# Swapping side chains on a minibinder for an Xcc1710-like domain

The starting design is a 75-residue minibinder, a long loop followed by three helices, with no settled position on its target. That target is an Xcc1710-like domain-containing protein from Burkholderiales, possibly just one domain of it. Every structure and binding verdict here comes from computation, with no experimental measurement behind it.

Target sequence: MKFQLDEPQGGNSISRHDARGVWVNGQPHTASVLVPWKGEVVAWPPSRFEELQPAHFEAIKALNPELVVFGSGARLRFPSPALWRGLVEARIGFEVMDLAAACRTYNVLASEGRNVLAALLIEG

Starting binder: MSREDFFRVASFHAYPDFDIEQKKEHGKKKMEEYGLSKEELIKKIELYLERYGNHPLLKPEADVAREMLEILKSQ

Computed backbone of the complex, before any changes:
């Protein structure tokens, strides 16, 4: 058996993004998702920026990433610090970007084997 | 547990509707909430640029990081 690059080490990658969604591992997602470094893509309840609540970020904390890359959608929008304060207290990194930048950053960090999670808000 | 080489200046200062002074002020508030001094933020941006500044897939992010580094160093 020849060696090939395969998913065991990196797991997930975001191969495509546009105004309506993201493709993770070749599969389209038109609603908000959490993309951990390894494991299954997790549906993420908020469908609009204004719907973000602390519980949404506690769900991320429960996945215990080293770093969260939050994609706020088509444009950069900064969630209230009170929403993600629990991540800071758990010493989890939190970075805010628009969707396109989040996808690019996630792919680079995940390809380096970092425990990064992309929290992608998709407003359909 | 924050990674020393991953702070992105854009996430602190890149608001589409903010002028330079608004970006500076917003960045200061975010540094305070993260518990970072200006010097710590400058060092994180420098480490980010050292590692990713020439990465072909991250050019837009690196360009913003360079701009914000200049702003922070000028204060």
């Amino acid at each position: 058996m020849k060696f090939q690059l395969d998913e065991p080490q990196g797991g997930n990658s975001i191969s495509r993004h546009d105004a309506r969604g993201v493709w993770v591992n070749g599969q389209p997602h038109t609603a908000s998702v959490l993309v951990p470094w390894k494991g299954e893509v997790v549906a993420w309840p908020p469908s609009r920026f204004e719907e973000l609540q602390p519980a949404h970020f506690e769900a991320i904390k429960a996945l215990n990433p080293e770093l969260v890359v939050f994609g706020s959608g088509a444009r950069l929008r900064f969630p209230s610090p009170a929403l993600w304060r629990g991540l800071v207290e758990a010493r989890i990194g939190f970075e805010v970007m628009d969707l396109a930048a989040a996808c690019r950053t996630y792919n680079v960090l995940a390809s380096e084997g970092r425990n990064v999670l992309a929290a992608l808000l998709i407003e359909g | 547990m924050s990674r020393e080489d991953f702070f992105r200046v854009a996430s602190f200062h890149a608001y589409p509707d903010f002028d330079i002074e608004q970006k500076k002020e917003h960045g200061k508030k975010k540094m305070e909430e993260y518990g970072l001094s200006k010097e710590e933020l400058i060092k994180k941006i420098e480490l980010y640029l050292e590692r990713y500044g020439n990465h072909p897939l991250l050019k837009p992010e690196a360009d913003v990081a360079r701009e914000m580094l200049e702003i922070l160093k000028s204060q």

Each design is built from, and compared with, the best so far, called the template. All swaps are in the binder.

## F6M+F12L+Y15L+K30E

Three loop aromatics become aliphatic, and Lys30 in the first helix reverses charge. None has a dependable contact beforehand. The predicted effect is negative. The binder still fails to settle, so contacts cannot explain why.

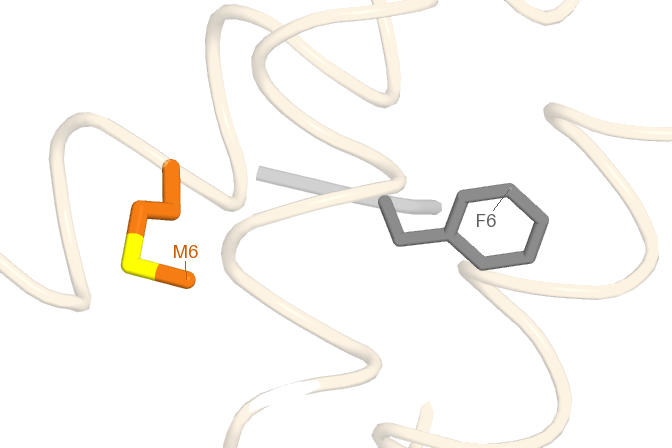
F6M, with the old binder laid onto the new pose, shows the old side chain gray and the new orange; target residues, blue in close-ups, are too distant to appear. In every panel, a dashed line is a polar contact in that particular model; the text counts only contacts that most of the models share.

## Y34E

Tyr34, in the first helix and without a clear partner, becomes glutamate. Predicted binding stays about level and the placement remains uncertain, so the template stands.

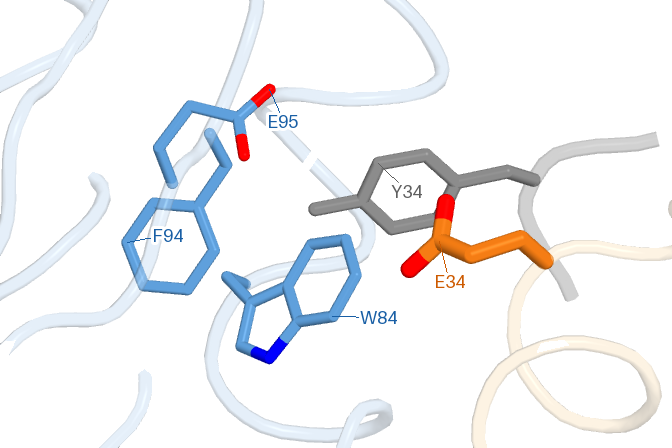
Y34E beside target Trp84, Phe94 and Glu95.

## A14N+P16G+E33V+E61D

Two loop residues change, along with glutamates in the first and third helices, all lacking defined contacts. The set is predicted to strengthen binding greatly and becomes the template.

The binder now settles. Val33 rests against target Phe78 and Trp84, and Asp61 forms a salt bridge with target Arg104, while Asn14 and Gly16 make no lasting contact. Valine plausibly suits the aromatic patch better than a charge does, but no single swap can take the credit.

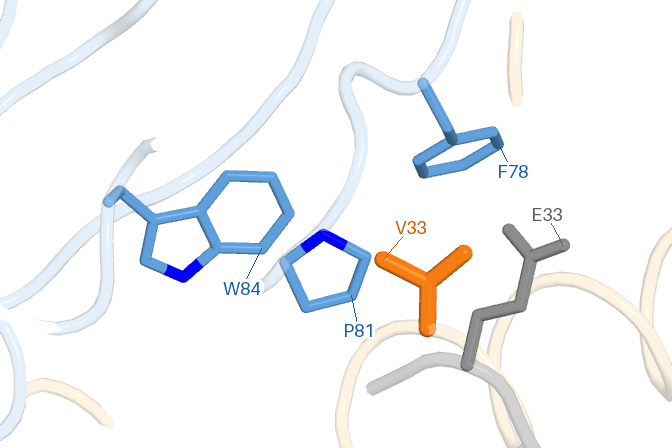
E33V near target Phe78, Pro81 and Trp84, with the old binder laid onto the new pose.

## R51Y+Y52L+L57F+L58F

In the second helix, Arg51 sits near the like charge of target Arg114, while Tyr52 lies against target Val108, Leu109 and Glu112 and hydrogen-bonds to Glu112 and Arg114. Both loop leucines touch target Val108, with Leu58 also reaching Arg104.

The design is far inferior by the score and loses its defined position. Losing the tyrosine's bonds or crowding the loop may outweigh any relief of repulsion.

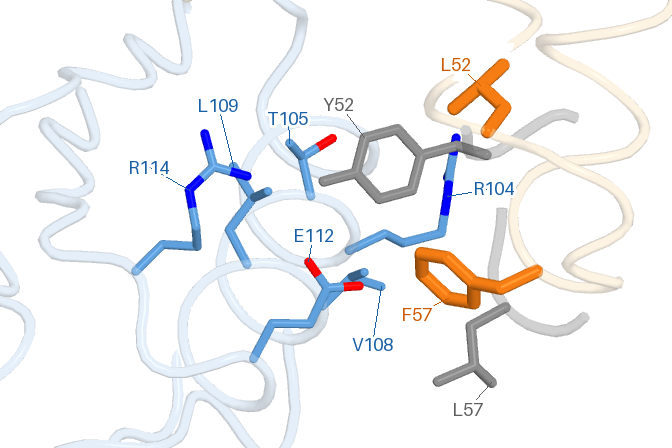
Y52L and L57F facing target Val108, Leu109, Glu112 and Arg114.

## R3M+R8Y+S11K+P60W

In the long loop, Arg3 grazes target Glu66, Arg91 and Ile92, while Arg8 and Ser11 have no stable partners. Pro60, in the third helix, leans on target Arg104. These swaps are predicted to diminish binding.

Met3 reaches target Leu67 and Arg114, and Tyr8 makes a backbone hydrogen bond with target Glu95, but Lys11 and Trp60 only skim the surface. Looser packing at position 60 may offset the gains.

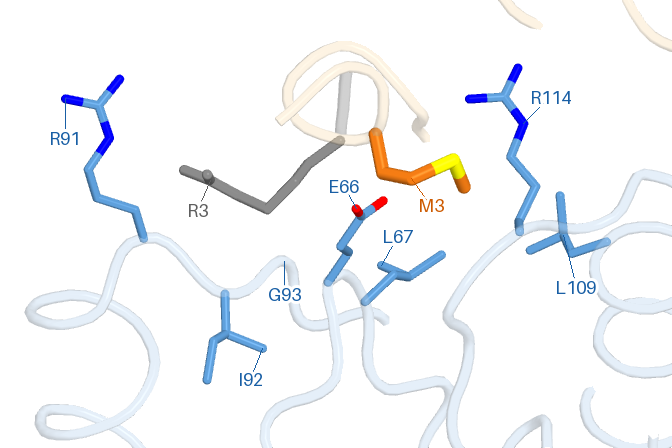
R3M among target Glu66, Leu67, Arg91 and Arg114.

## H26Q

His26, in the first helix, sits against target Leu76 and Phe78. Glutamine is predicted to weaken binding sharply. No reliable placement survives, suggesting that this nonpolar patch prefers a flat ring to a flexible amide.

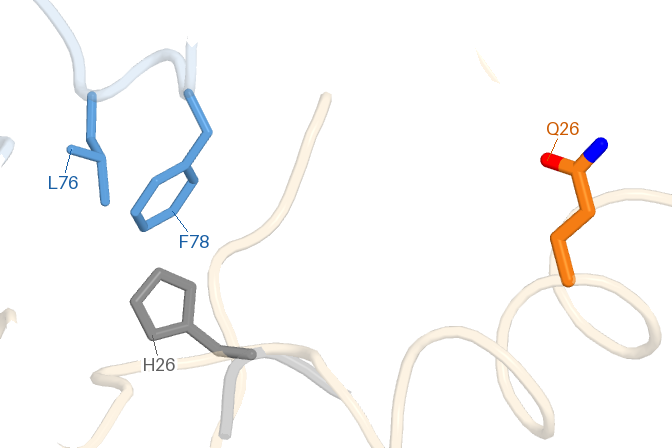
H26Q by target Leu76 and Phe78, with the variant laid onto the earlier pose.

## L57D

Loop residue Leu57 trades its place on target Val108 with aspartate. Predicted binding hardly moves, and leucine stays. Asp57 only brushes target Arg104 and Val108, and binder Val33 leaves target Phe78, so these particular contacts seem dispensable.

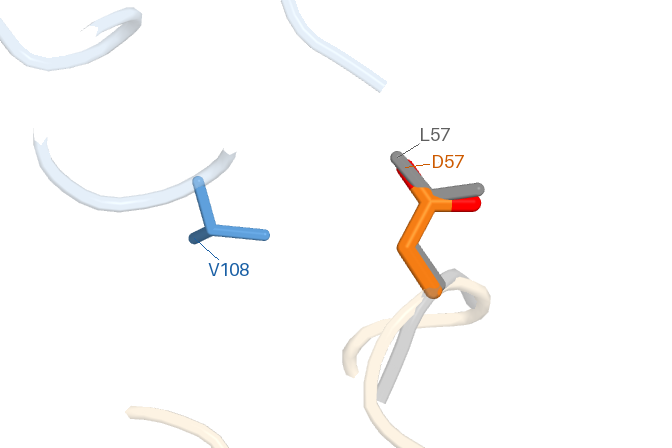
L57D next to target Val108.

## F12I+V33W+Y52I+H55E

Phe12 has no stable contact, Val33 meets target Phe78 and Trp84, and both Tyr52 and loop residue His55 touch target Val108. The predicted effect is strongly negative, and the binder's position becomes uncertain. Isoleucine cannot reproduce the hydrogen bonds of Tyr52, though tryptophan's bulk or the new charge could also contribute.

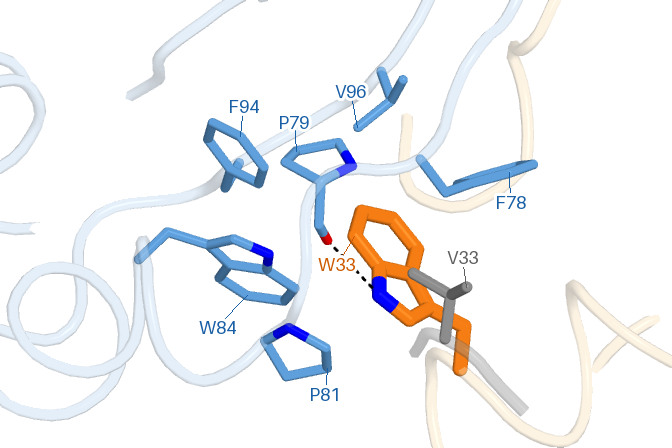
V33W among target Phe78, Trp84, Phe94 and Val96.

## L57W

Leu57, resting on target Val108, becomes tryptophan. The score is essentially unchanged, as is the template. Trp57 covers target Asn107 and Val108, and binder Arg8 gains a backbone hydrogen bond with target Glu95. Since aspartate fares similarly, this position appears permissive.

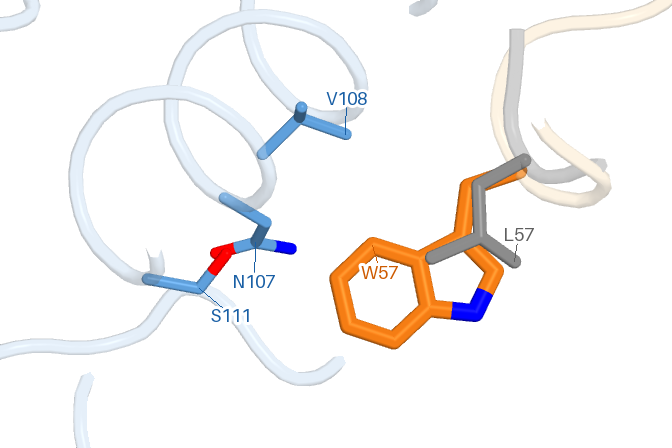
L57W alongside target Asn107, Val108 and Ser111.

## D19S

Asp19 sits in the long loop without a lasting target contact. Serine here is predicted to boost binding greatly and joins the template.

Ser19 has no stable partner either, but the binder shifts. Phe12 now presses on target Asp98, while Arg8 and His13 gain backbone hydrogen bonds with target Glu95 and Asp98, respectively. The effect looks indirect: removing a negative charge may reshape the loop or ease its approach to these acidic residues.

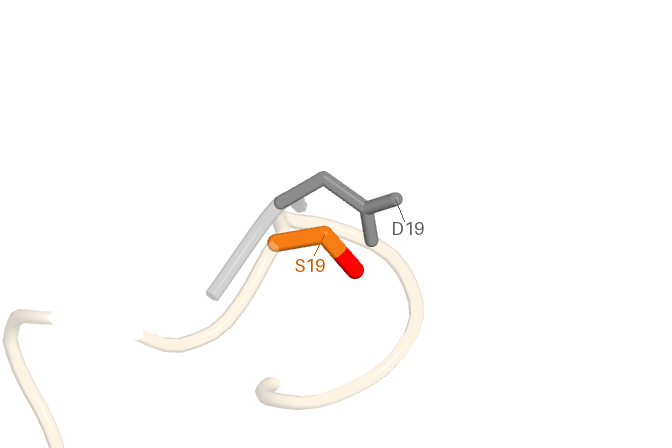
D19S, with no target residue close enough to draw.

## L58Y

Leu58 nestles against target Arg104 and Val108. With tyrosine there, the design is far inferior by the score and no longer docks clearly. The larger, more polar ring probably fits poorly against the target helix.

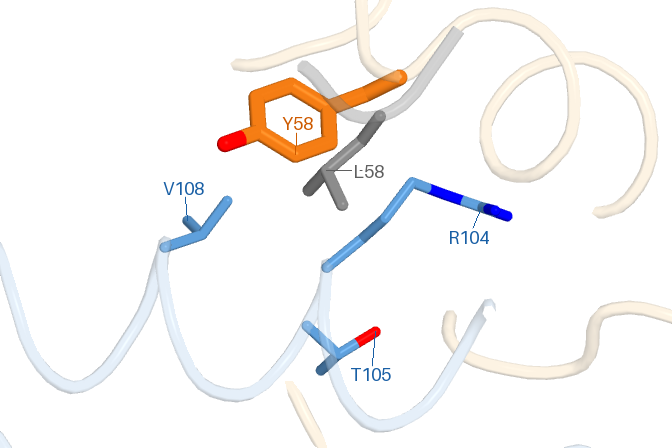
L58Y near target Arg104, Thr105 and Val108.

## E4V+F12Y+L58F+D61G

Loop residue Glu4 has no regular partner, Phe12 touches target Leu76 and Asp98, and Leu58 and Asp61 both engage target Arg104. Together the swaps are predicted to weaken binding severely. The placement becomes unreliable, perhaps because glycine removes the salt bridge or another ring crowds position 58.

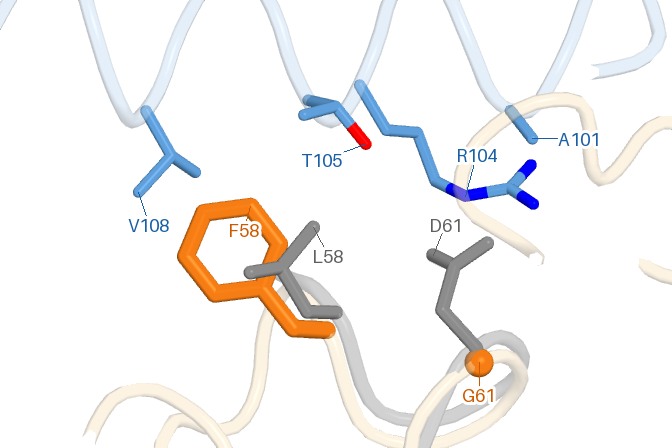
L58F and D61G near target Arg104 and Val108, with the variant laid onto the earlier pose.

## K29E+Y34Q+L57F+L58M

Lys29 and Tyr34 in the first helix contact target Phe78, and Tyr34 also hydrogen-bonds to the backbone of target Val96. Both leucines meet target Val108. The predicted effect is large and negative, leaving no settled complex. Disturbing two patches at once may be responsible.

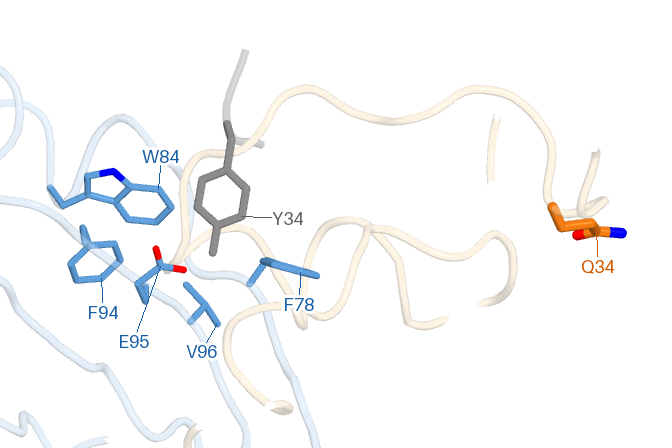
Y34Q by target Phe78, Trp84 and Val96, with the variant laid onto the earlier pose.

## K30E

Lys30 only grazes target Phe78. Reversing its charge is predicted to strengthen binding, and the swap is carried forward.

Glu30 lies more fully against that ring, presumably through its methylene groups, and binder Met1 picks up target Arg114. The first design also held this swap, so an unfavorable bundle need not rule out its members on another template.

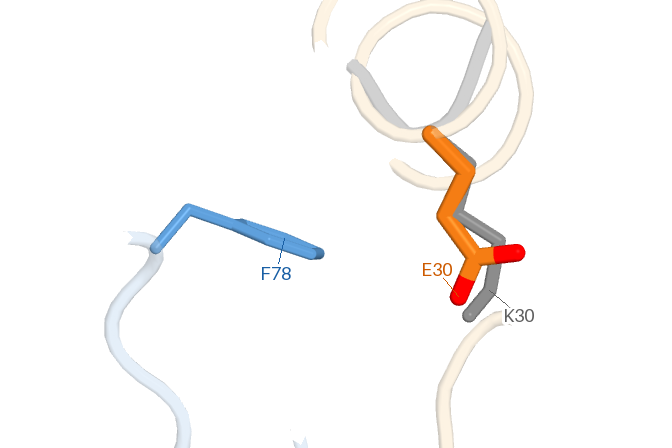
K30E beside target Phe78.

## D61G

Asp61, the salt-bridge partner of target Arg104, becomes glycine. This alone is predicted to diminish binding drastically, and the binder loses its clear position. The missing charge pair is the likely cause, although glycine may also loosen the third helix.

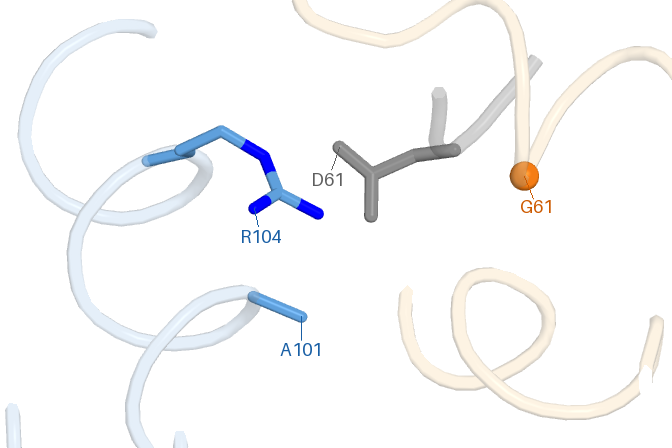
D61G near target Ala101 and Arg104.

## R3D

Arg3 now lies along target Arg91 and Ile92, hydrogen-bonding to the Arg91 backbone. The aspartate version is inferior by the score.

Asp3 holds no stable contact. Binder Met1 also leaves target Arg114, Arg8 loses its bond to target Glu95, and Tyr34 slips off target Phe78. Arginine's reach may help pin the loop in place.

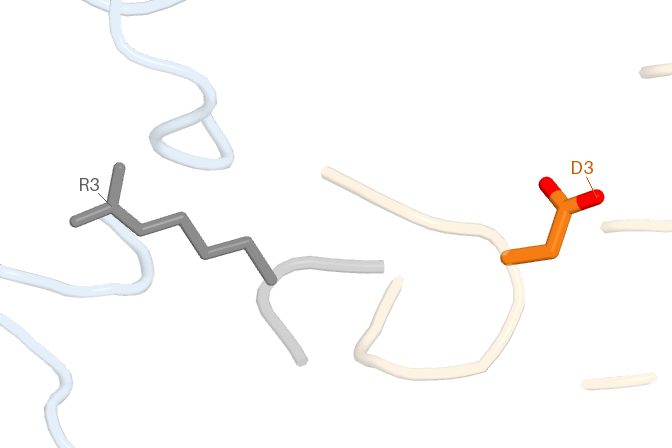
R3D, with the old binder laid onto the new pose and no target residue within drawing range.

## V33F

Val33 sits on target Phe78 and Trp84. Phenylalanine has a roughly neutral predicted effect and is not kept. Its ring additionally reaches target Pro79, Phe94 and Val96, but binder Tyr34 loses target Phe78 and Arg8 its bond to target Glu95. Gains and losses may cancel.

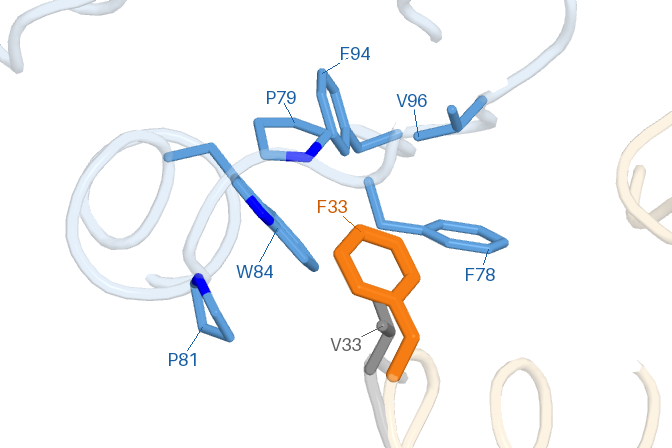
V33F among target Phe78, Pro79, Trp84, Phe94 and Val96.

## M1Q+R3M+Y34N+L57A

Met1 touches target Glu66 and Arg114, Arg3 and Tyr34 hydrogen-bond to the target backbone, and Leu57 meets target Val108. The combination is predicted to weaken binding substantially.

Gln1, Met3 and Asn34 all disengage, Ala57 makes only glancing contact, and Arg8 loses its backbone bond. Given the tolerance at position 57, the other three swaps are likelier causes.

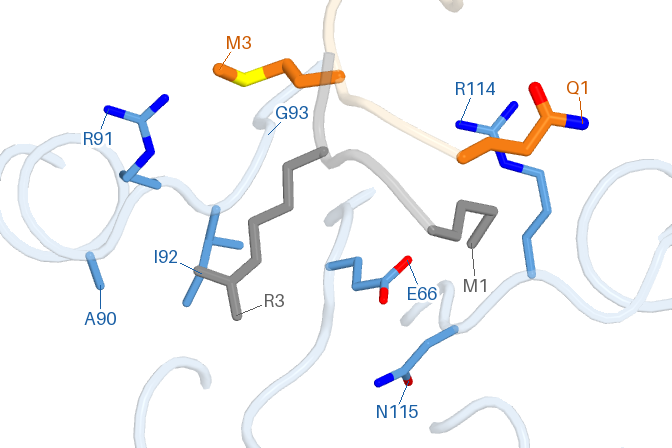
R3M and M1Q near target Glu66, Arg91, Ile92 and Arg114.

## Y52H

Tyr52 covers target Val108, Leu109 and Glu112 while hydrogen-bonding to Glu112 and Arg114. The predicted effect of histidine is negative. His52 keeps only the bond to target Glu112, suggesting that the smaller ring cannot span both the nonpolar surface and its charged rim.

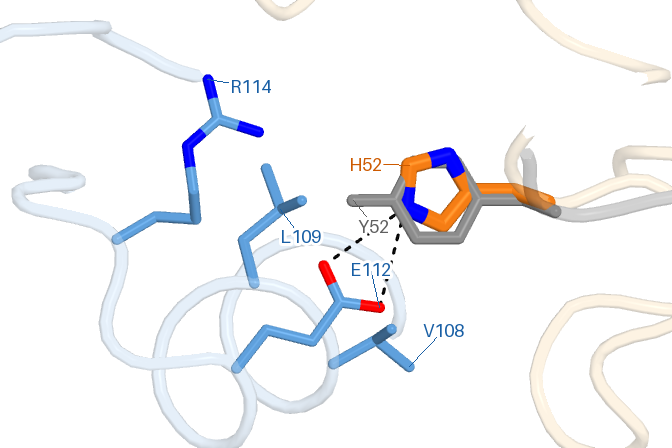
Y52H facing target Val108, Leu109, Glu112 and Arg114.

## The resulting binder: A14N+P16G+D19S+K30E+E33V+E61D

The best design is the template established by K30E. It is far superior to the start by the score and has a confidently modelled interface.

Final binder: MSREDFFRVASFHNYGDFSIEQKKEHGKKEMEVYGLSKEELIKKIELYLERYGNHPLLKPDADVAREMLEILKSQ

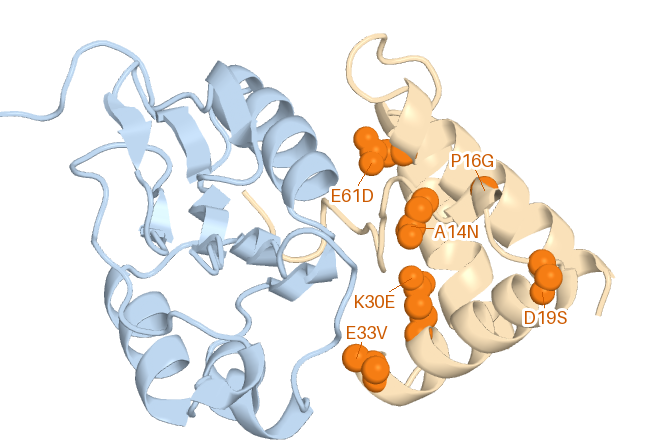
The whole final complex, with the target pale blue, the binder pale orange and side chains that differ from the start as orange spheres.

## What this target wants

Around target Phe78 and Trp84, the predictions favor a helix presenting His26, Glu30, Tyr34 and a hydrophobic residue at 33, where valine and phenylalanine do about equally well. Along the target helix bearing Arg104 and Val108, they favor tyrosine at 52 for packing and hydrogen bonds, leucine at 58, and aspartate at 61 for the salt bridge. Position 57 accepts very different side chains.

The binder's long loop completes the modelled interface, with Arg3 at target Arg91, Phe6 against target Leu67 and Leu109, and backbone hydrogen bonds at target Glu95 and Asp98. Serine is favored over aspartate at 19 despite making no lasting contact.

The predictions argue against aspartate at 3, glutamine at 26, smaller side chains at 52, aromatic bulk at 58 and glycine at 61. Enlarging a side chain just to touch more of the target brings no predicted gain at 33 or 57.